# Minibinder design against a Hyphomicrobiales RNA 2',3'-cyclic phosphodiesterase

Target, RNA 2',3'-cyclic phosphodiesterase: MPRLFTGLEIPPEIGEALARCRGGLPGARWIEPEDYHITLRFLGDVDGTVADDLCEGLAEARPRGPIPVTLEGLSSFGGDKPRALFAAVAAVPDLVDLQAEQERITRRAGAEPERRKFTPHVTLARLRREASPEAVAMYLSQAPLFEPLRFTASRVALFSARESTGGGPYVTEAVFPFA

Starting binder: DEEEVAFLLFILEEMEWEIEQIFEELKMLEESGDMSEEEREMLKEAKELIKEFEQLMEDMNGGEEGEPPLSLDELMKRFDDMEDFMDQFDESNQ

Predicted starting complex, target first:
């Protein structure tokens, strides 16, 4: 069964900038730059009928204009047991609206409702126990002054995690331009 | 706090993906007849972790408007259980 999610691709130049953050943190399992993305809707394992209906719904989506994307800075999550290092993404109204449309399309294809708040981000690393909260705080404090990274999104991608062992590799199965 | 729970759940979902892959690998060993007793225990544990995650998601979705957020401590316990399993699997495959 395919394992699917929809998301926004990260342009190569933005991915290269994010990749400069790699290293210098014990316990980090760094995501490969070609696997960076912003998840819009996670579906998990779906059968071929749901996958086909999803592709039809994505292809039939109404045209929309390009969406400005801003990566605002690096952070970690997990408090006293940090579990991820990520770049936060500004939740501008056009991006939130795109995600809401993804939710409607995927539910219409047969997915269960998503109850989680949409919190856009780009995961840079999963963190193992060796990544102490002190090490993470030191890493973040020593990072160069992070200036926001900006790009314009113009399509949704359908990704497959069929070969992923957590954090990649992901395969782009299809793309759906906004216009 | 709500934002932290959302991120933790996303990471838990990625870890559950990894455990499902391990489960499928162990299932293939079972079908081939080459499964050790240690691998048989890992298959059972992977199945339990997947079931516990499904119950967690069902409990969250079963709550309607106004449901209190799942506690961070409960989510971190799930992380610890999943990480312990993955470490055990990595050790047995080293």
């Amino acid at each position: 069964m395919p394992r699917l999610f929809t998301g926004l691709e990260i342009p190569p130049e933005i991915g290269e900038a994010l990749a400069r953050c790699r290293g210098g943190l014990p316990g980090a399992r760094w995501i490969e730059p070609e696997d960076y993305h912003i998840t819009l809707r996670f579906l998990g394992d779906v059968d071929g009928t749901v996958a086909d209906d999803l592709c039809e719904g994505l292809a039939e989506a109404r045209p929309r204009g390009p969406i400005p994307v801003t990566l605002e800075g690096l952070s970690s999550f997990g408090g006293d047991k940090p579990r991820a290092l990520f770049a936060a993404v500004a939740a501008v109204p056009d991006l939130v609206d795109l995600q809401a449309e993804q939710e409607r399309i995927t539910r219409r294809a047969g997915a269960e409702p998503e109850r989680r708040k949409f919190t856009p981000h780009v995961t840079l690393a999963r963190l193992r126990r060796e990544a102490s909260p002190e090490a993470v705080a030191m890493y973040l404090s020593q990072a160069p002054l992070f200036e926001p990274l900006r790009f314009t999104a113009s399509r949704v991608a359908l990704f497959s995690a069929r070969e992923s062992t957590g954090g990649g590799p992901y395969v782009t199965e299809a793309v759906f331009p906004f216009a | 706090d709500e934002e932290e729970v959302a991120f933790l759940l996303f990471i838990l979902e990625e870890m559950e993906w990894e455990i499902e892959q391990i489960f499928e690998e162990l299932k293939m060993l079972e079908e081939s007849g080459d499964m050790s007793e240690e691998e048989r225990e890992m298959l059972k544990e992977a199945k339990e972790l997947i079931k516990e995650f499904e119950q967690l998601m069902e409990d969250m979705n079963g709550g309607e408007e106004g449901e209190p957020p799942l506690s961070l401590d409960e989510l971190m316990k799930r992380f610890d259980d999943m990480e312990d399993f993955m470490d055990q699997f990595d050790e047995s495959n080293q």

All structures and effects on binding described here are computational predictions, not experimental measurements.

## Phenylalanine in place of Asp73

Phenylalanine in place of the binder's Asp73 left the modelled interface about as good as before. Neither side chain made lasting contact with the target from this spot in helix 3. The starting sequence remained the working design.

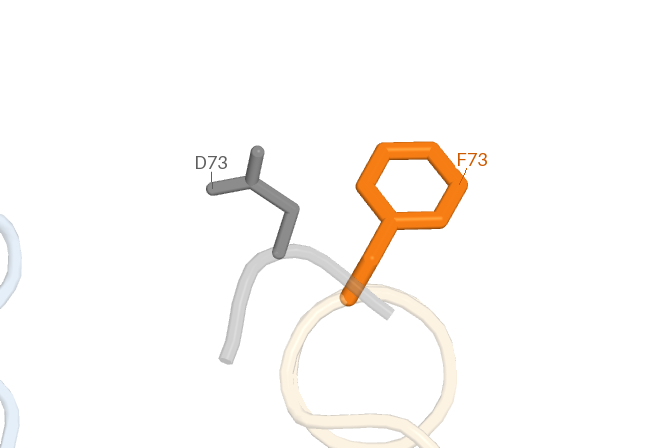
Phenylalanine (orange) in place of Asp73 (gray), with no target residues (blue in the close-ups) near enough to draw. The close-ups each come from a single predicted structure, whose polar contacts are dashed; some don't hold up in repeat predictions, and the text doesn't count them.

## Glutamine in place of Leu9

The calculation was indifferent to glutamine in place of Leu9, in binder helix 1. Both residues lay against target Arg116, suggesting that this contact did not require a purely hydrophobic partner. Leucine stayed.

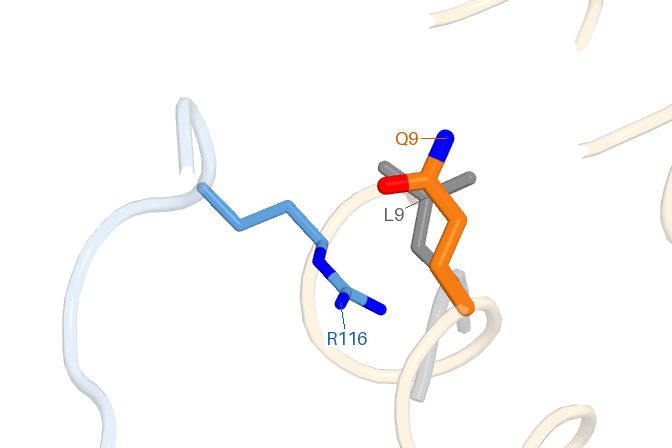
Glutamine in place of Leu9, beside target Arg116.

## Leucine in place of Glu14, tryptophan in place of Asp84

A candidate with leucine in place of Glu14 and tryptophan in place of Asp84 was predicted to bind worse and was dropped. Glu14, in binder helix 1, had grazed target Arg126 and Tyr170, while Asp84, in helix 3, had formed a salt bridge with target Arg129. The new complex could not be modelled reliably, so its contacts offered no explanation.

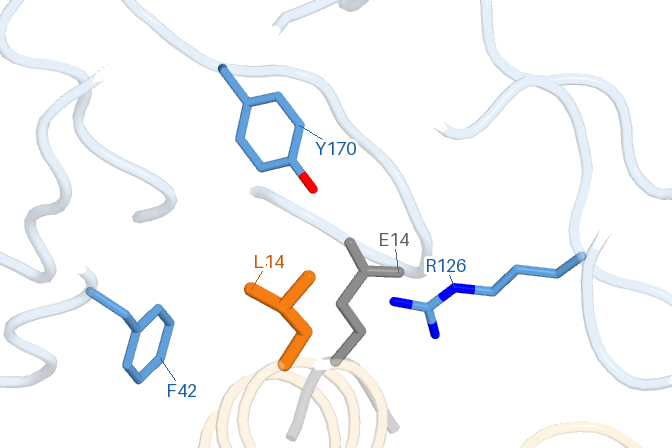
Leucine in place of Glu14, with target Phe42, Arg126 and Tyr170.

## Aspartate in place of Lys77

Aspartate in place of the binder's Lys77 was favored by the calculation, and this candidate became the working design. Neither residue held a steady contact from helix 3, so the effect appeared indirect. Reversing the charge may have suited the nearby target surface, which is rich in arginine and lysine.

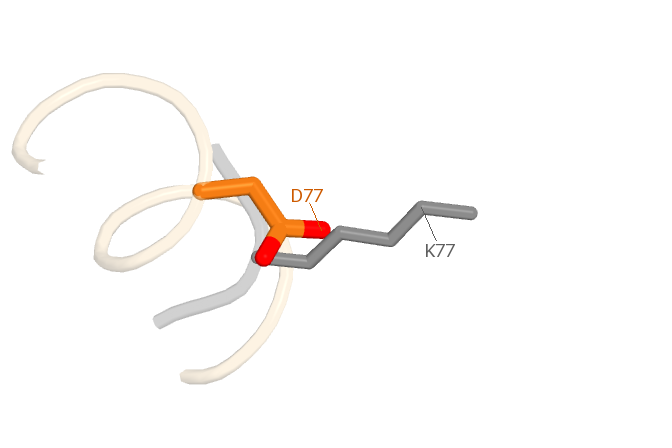
Aspartate in place of Lys77, with no target residue close enough to show.

## Aspartate in place of Phe10, phenylalanine in place of Met76

With aspartate in place of Phe10 and phenylalanine in place of Met76, the modelled interface improved greatly. In binder helix 1, Phe10 had rested on target Thr39, Phe42 and His121. Aspartate lost Thr39, kept the aromatic partners and added a salt bridge to target Arg116. In helix 3, Phe76 extended methionine's contact with target Gly78 to Lys81. Binder Glu14 also gained a salt bridge to target Arg126.

Better charge pairing and broader packing could both have helped, but their shares were not separable. Both replacements entered the working design.

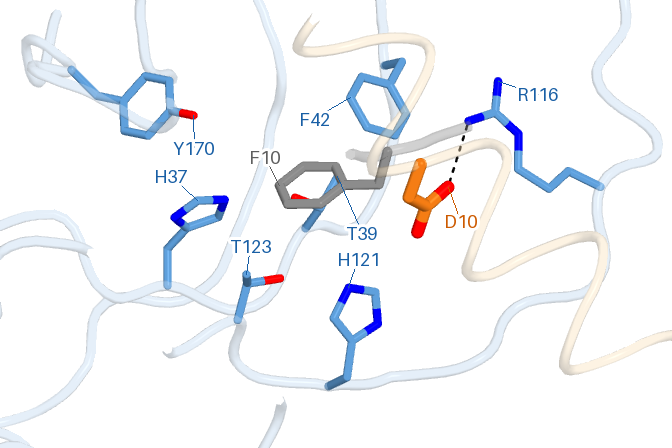
Aspartate in place of Phe10, among target residues including Thr39, Phe42, Arg116 and His121.

## Glutamine in place of Glu3, phenylalanine in place of Glu18

The calculation strongly disfavored glutamine in place of Glu3 together with phenylalanine in place of Glu18, both in binder helix 1. Glu3 had formed a salt bridge with target Lys117, which glutamine only brushed. Glu18 had paired with target Arg126 and hydrogen-bonded to Ser164 and the backbone of Gly166 and Gly167, whereas phenylalanine found no stable partner. The binder shifted, plausibly because it had lost polar anchors at separate points along the helix. Neither replacement was kept.

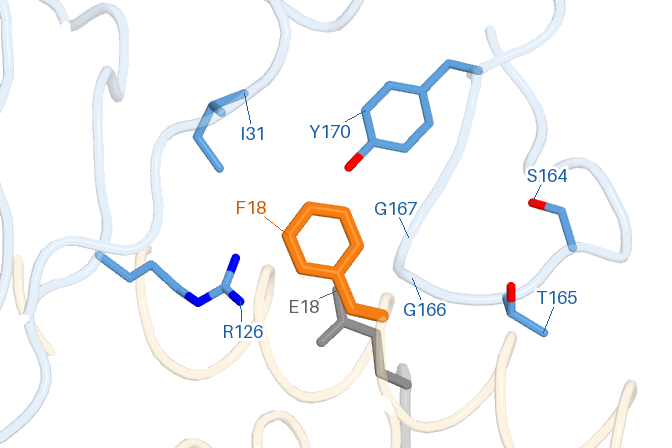
Phenylalanine in place of Glu18, near target Arg126 and the Ser164 to Gly167 segment.

## Arginine in place of Glu18, proline in place of Glu65

Predicted binding was much worse with arginine in place of Glu18 and proline in place of Glu65, and both were discarded. Binder Arg18 touched target Thr165 but reproduced neither glutamate's salt bridge nor its hydrogen bonds, consistent with a preference for an acid beside target Arg126. Binder position 65 stayed clear of the target, although proline could have altered its loop.

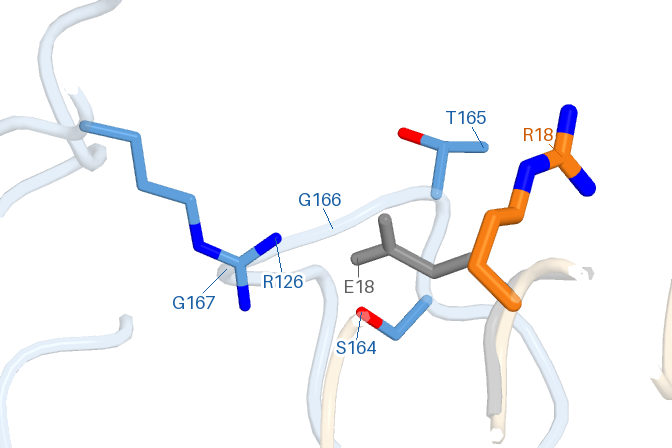
Arginine in place of Glu18, with target Arg126, Ser164, Thr165, Gly166 and Gly167.

## Isoleucine in place of Leu9, arginine in place of Gln21

Isoleucine in place of Leu9, combined with arginine in place of Gln21, made the modelled interface deteriorate sharply. Binder Ile9 still met target Arg116. At position 21 in the same helix, glutamine had skimmed the target loop around Arg162, while arginine contacted Glu163 and hydrogen-bonded to the Ser164 backbone. Those additions may have come at the expense of the helix's fit, since binder Asp10 lost target His121 and binder Glu14 lost its salt bridge to target Arg126. The working design was unchanged.

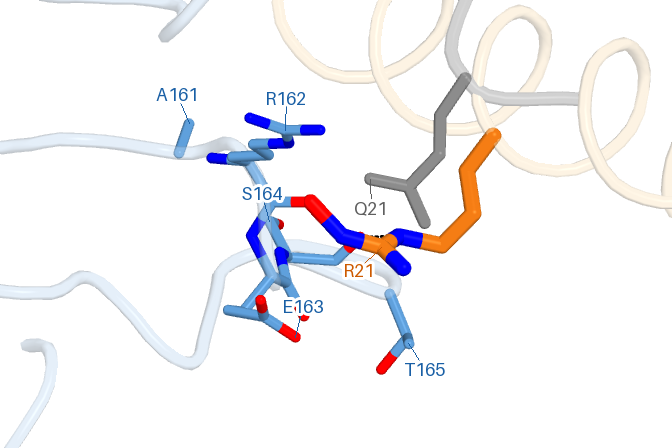
Arginine in place of Gln21, beside the target segment from Ala161 to Thr165.

## Arginine in place of Glu13, glutamine in place of Glu64

The candidate carrying arginine in place of Glu13 and glutamine in place of Glu64 was predicted to bind far worse and was set aside. Binder position 13, in helix 1, still lay against target Phe42, but its salt bridge with target Arg116 gave way to neighboring positive charges. This seemed the likelier cause, as the binder's loop position 64 merely went from no steady contact to grazing target Arg115.

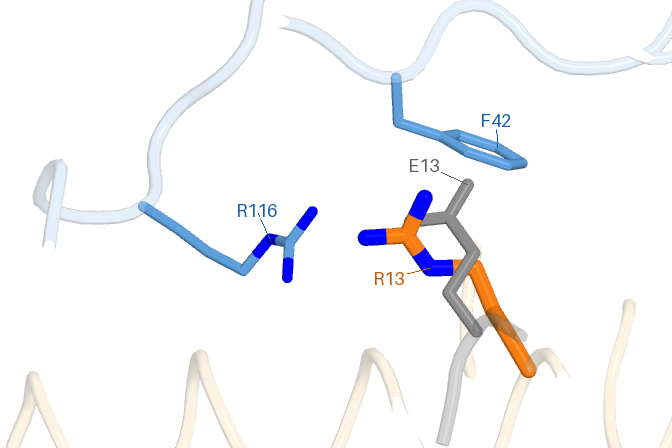
Arginine in place of Glu13, with target Phe42 and Arg116.

## Isoleucine in place of Glu14, tryptophan in place of Asp84

Isoleucine in place of Glu14, with tryptophan in place of Asp84, made little difference to predicted binding and was not adopted. Binder Ile14 gave up the salt bridge to target Arg126 but spread its packing from target Phe42 to Phe5 and Tyr170. Binder Trp84 lost the salt bridge to target Arg129 and found no substitute. Hydrophobic contact may have offset the lost charge pairs. The earlier leucine candidate had a different background, so the two were not a clean comparison of side-chain shape.

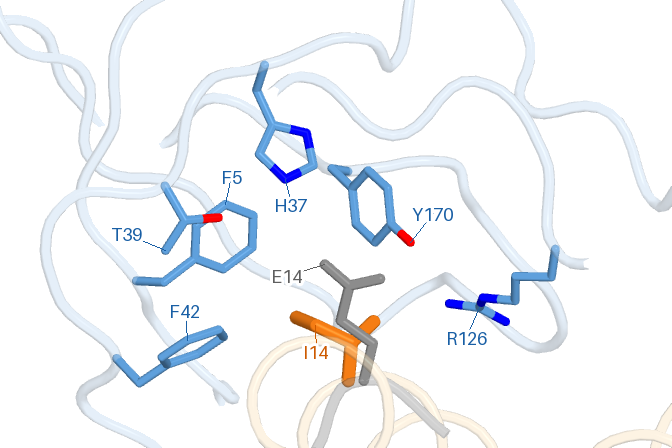
Isoleucine in place of Glu14, among target residues including Phe5, Phe42, Arg126 and Tyr170.

## Arginine in place of Leu9

Arginine in place of the binder's Leu9 was disfavored by the calculation. It retained contact with target Arg116 and gained a salt bridge to target Glu114, but also put like charges together. Since neutral glutamine had been tolerated earlier, repulsion from Arg116 was a reasonable explanation. Leucine was retained.

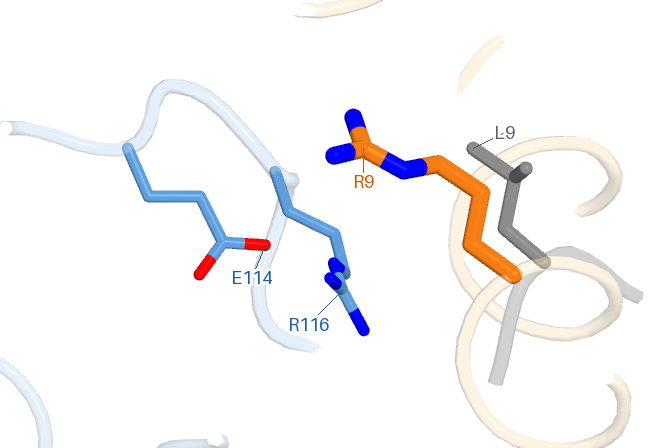
Arginine in place of Leu9, with target Glu114 and Arg116.

## Serine in place of Gly66

The modelled interface deteriorated with serine in place of Gly66, so glycine stayed. This binder loop position had no steady target contact in either form. Binder Ile11 lost touch with target Thr123, but the contacts did not reveal how the replacement caused the decline.

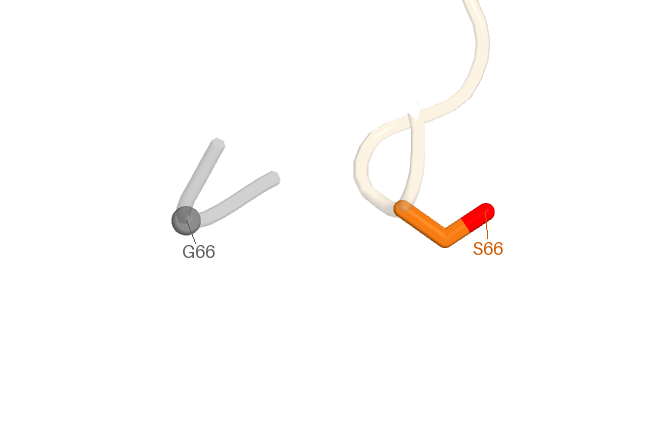
Serine in place of Gly66, with the old binder overlaid on the new pose and no target residue near enough to draw.

## Glutamine in place of Glu13, leucine in place of Phe76

Pairing glutamine in place of Glu13 with leucine in place of Phe76 gave worse predicted binding. Binder Gln13 kept the contact with target Phe42 but, lacking a charge, lost the salt bridge to target Arg116. Binder Leu76 still reached target Gly78 and Lys81. The missing salt bridge was the more visible loss, though the smaller side chain at 76 might also have mattered. Neither replacement was carried forward.

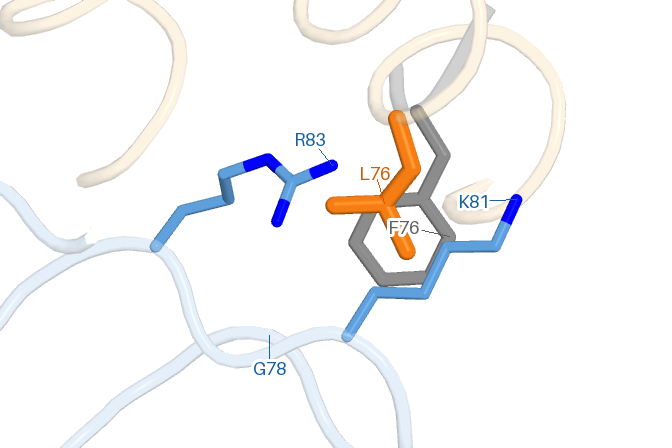
Leucine in place of Phe76, with target Gly78, Lys81 and Arg83.

## Threonine in place of Phe79

The calculation disfavored threonine in place of Phe79, in binder helix 3. The phenylalanine ring had lain against target Arg83, and threonine offered a hydrogen bond instead. That bond apparently did not make up for the broad surface an aromatic ring presents to arginine. The working design kept Phe79.

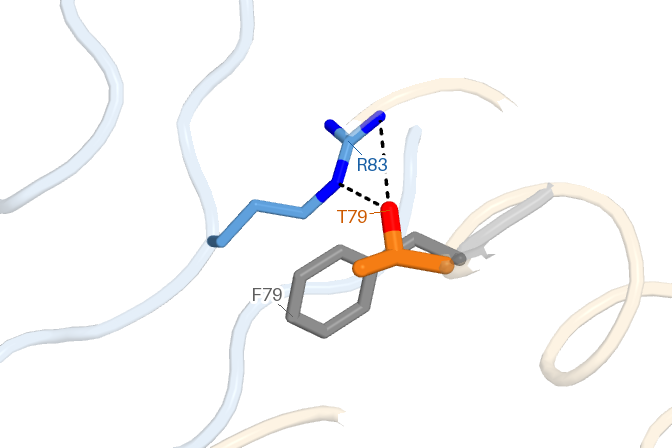
Threonine in place of Phe79, beside target Arg83.

## Tyrosine in place of Ile11, aspartate in place of Glu83

With tyrosine in place of Ile11 and aspartate in place of Glu83, the modelled interface deteriorated markedly, and the candidate was dropped. In binder helix 1, isoleucine had fitted against target Ala84 and Thr123, whereas tyrosine met target Arg83 and Arg126. In helix 3, the shorter acid kept its salt bridge to target Arg83 but lost the one to Arg129. Binder Glu13 and Glu14 also left target Phe42, suggesting that the bulky ring may have displaced helix 1, although neither replacement was tested alone.

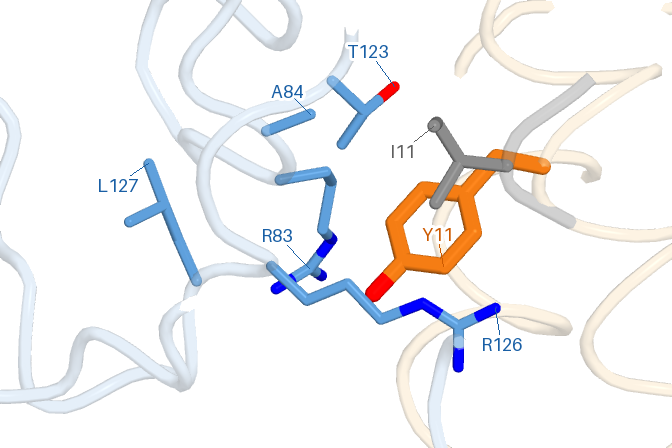
Tyrosine in place of Ile11, with target Arg83, Ala84, Thr123, Arg126 and Leu127.

## Phenylalanine in place of Trp17, tyrosine in place of Gly62

A candidate with phenylalanine in place of Trp17 and tyrosine in place of Gly62 was predicted to bind better. In binder helix 1, Phe17 preserved tryptophan's packing against target Arg3, Leu4, Phe5, Phe42 and Ala161, exchanging Gly44 for Tyr170. In helix 2, where glycine had made no steady contact, Tyr62 lay against target Glu112 and Pro113 and hydrogen-bonded to Glu112. Binder Glu14 also gained hydrogen bonds to target His37 and Thr39.

Either a better-fitting ring or the new loop contact could have accounted for the gain. Both replacements joined the working design.

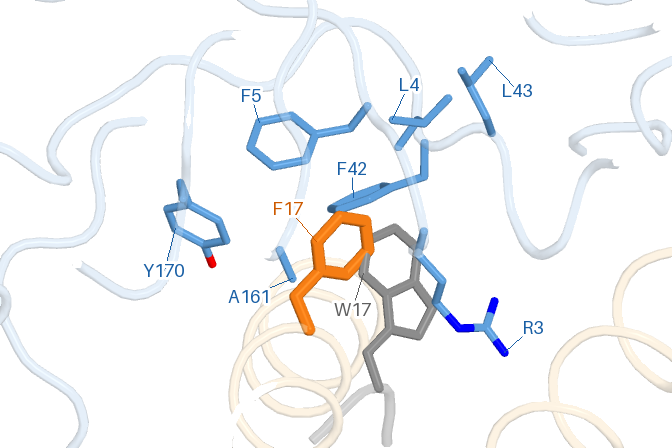
Phenylalanine in place of Trp17, among target residues including Arg3, Phe5, Phe42, Ala161 and Tyr170.

## Histidine in place of Gln21, phenylalanine in place of Asp80

Histidine in place of Gln21 plus phenylalanine in place of Asp80 was disfavored by the calculation and not kept. Binder His21 turned a glancing contact with target Arg162 into packing and a backbone hydrogen bond. Binder Phe80, in helix 3, settled against target Arg126, Leu127 and Arg128 but gave up aspartate's salt bridge to target Arg83. Binder Glu16 also lost its salt bridge to target Arg3. The new contacts apparently did not repay these losses.

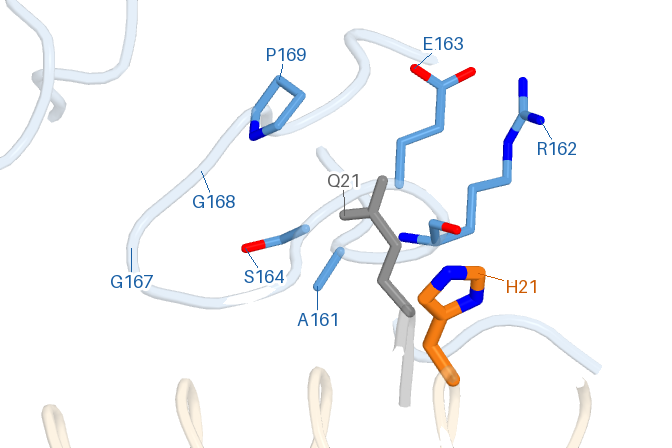
Histidine in place of Gln21, near target Arg162, Ser164, Gly168 and Pro169.

## Aspartate in place of Met15

Aspartate in place of Met15, in binder helix 1, was predicted to bind much worse. It exchanged methionine's packing against target Arg126 for a salt bridge, while binder Glu14 lost its hydrogen bond to target His37. With binder Glu18 and Glu83 already paired to that arginine, another acid may have crowded negative charge while removing useful nonpolar surface. Methionine stayed.

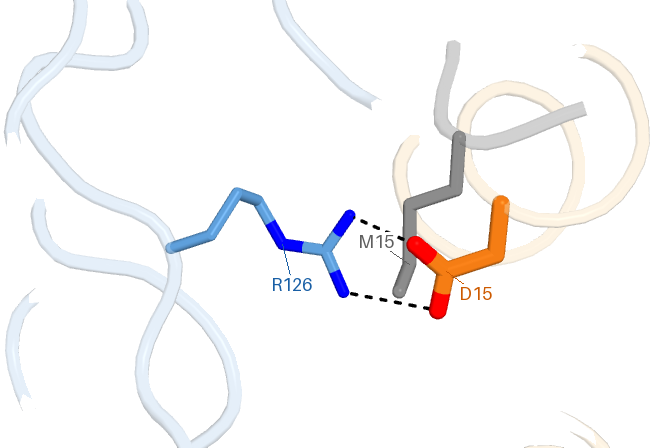
Aspartate in place of Met15, beside target Arg126.

## The best design

The best design overall carried Asp10, Phe17, Tyr62, Phe76 and Asp77. Its interface was modelled with confidence, and it was predicted to bind far better than the starting binder.

Final binder: DEEEVAFLLDILEEMEFEIEQIFEELKMLEESGDMSEEEREMLKEAKELIKEFEQLMEDMNYGEEGEPPLSLDELFDRFDDMEDFMDQFDESNQ

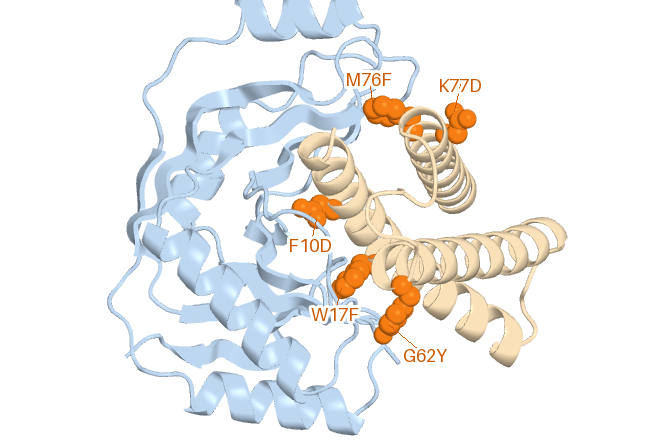
The final complex, with the target in pale blue, the binder in pale orange and side chains differing from the start as orange spheres.

## What the predictions favored for this target

The predictions favored acids facing the target's basic residues. Binder Asp10 and Glu13 paired with target Arg116, binder Glu18 with target Arg126, and binder Glu3 with target Lys117. In helix 3, binder Asp80, Glu83, Asp84 and Asp87 met the cluster of target Arg29, Arg83, Arg126, Arg128 and Arg129. Most evidence for these acids came from paired replacements, leaving their individual importance uncertain.

Packing complemented the charges. Binder Phe7 sat on target Phe77, Phe86 and His121, and binder Phe17 on target Phe5, Phe42 and Tyr170. The favored design also had a compact hydrophobic residue at binder position 11, methionine at 15, aromatic rings at 76 and 79 against target Arg83, and tyrosine at 62 reaching target Glu112 and Pro113.

The calculations argued against positive charge beside target Arg116, against giving up the acids at binder positions 13 and 18, and against trading the packing of Met15 or Phe79 for a polar contact. A new salt bridge or hydrogen bond did not guarantee a better modelled interface, and even positions without direct contact, such as binder 66 and 77, affected predicted binding.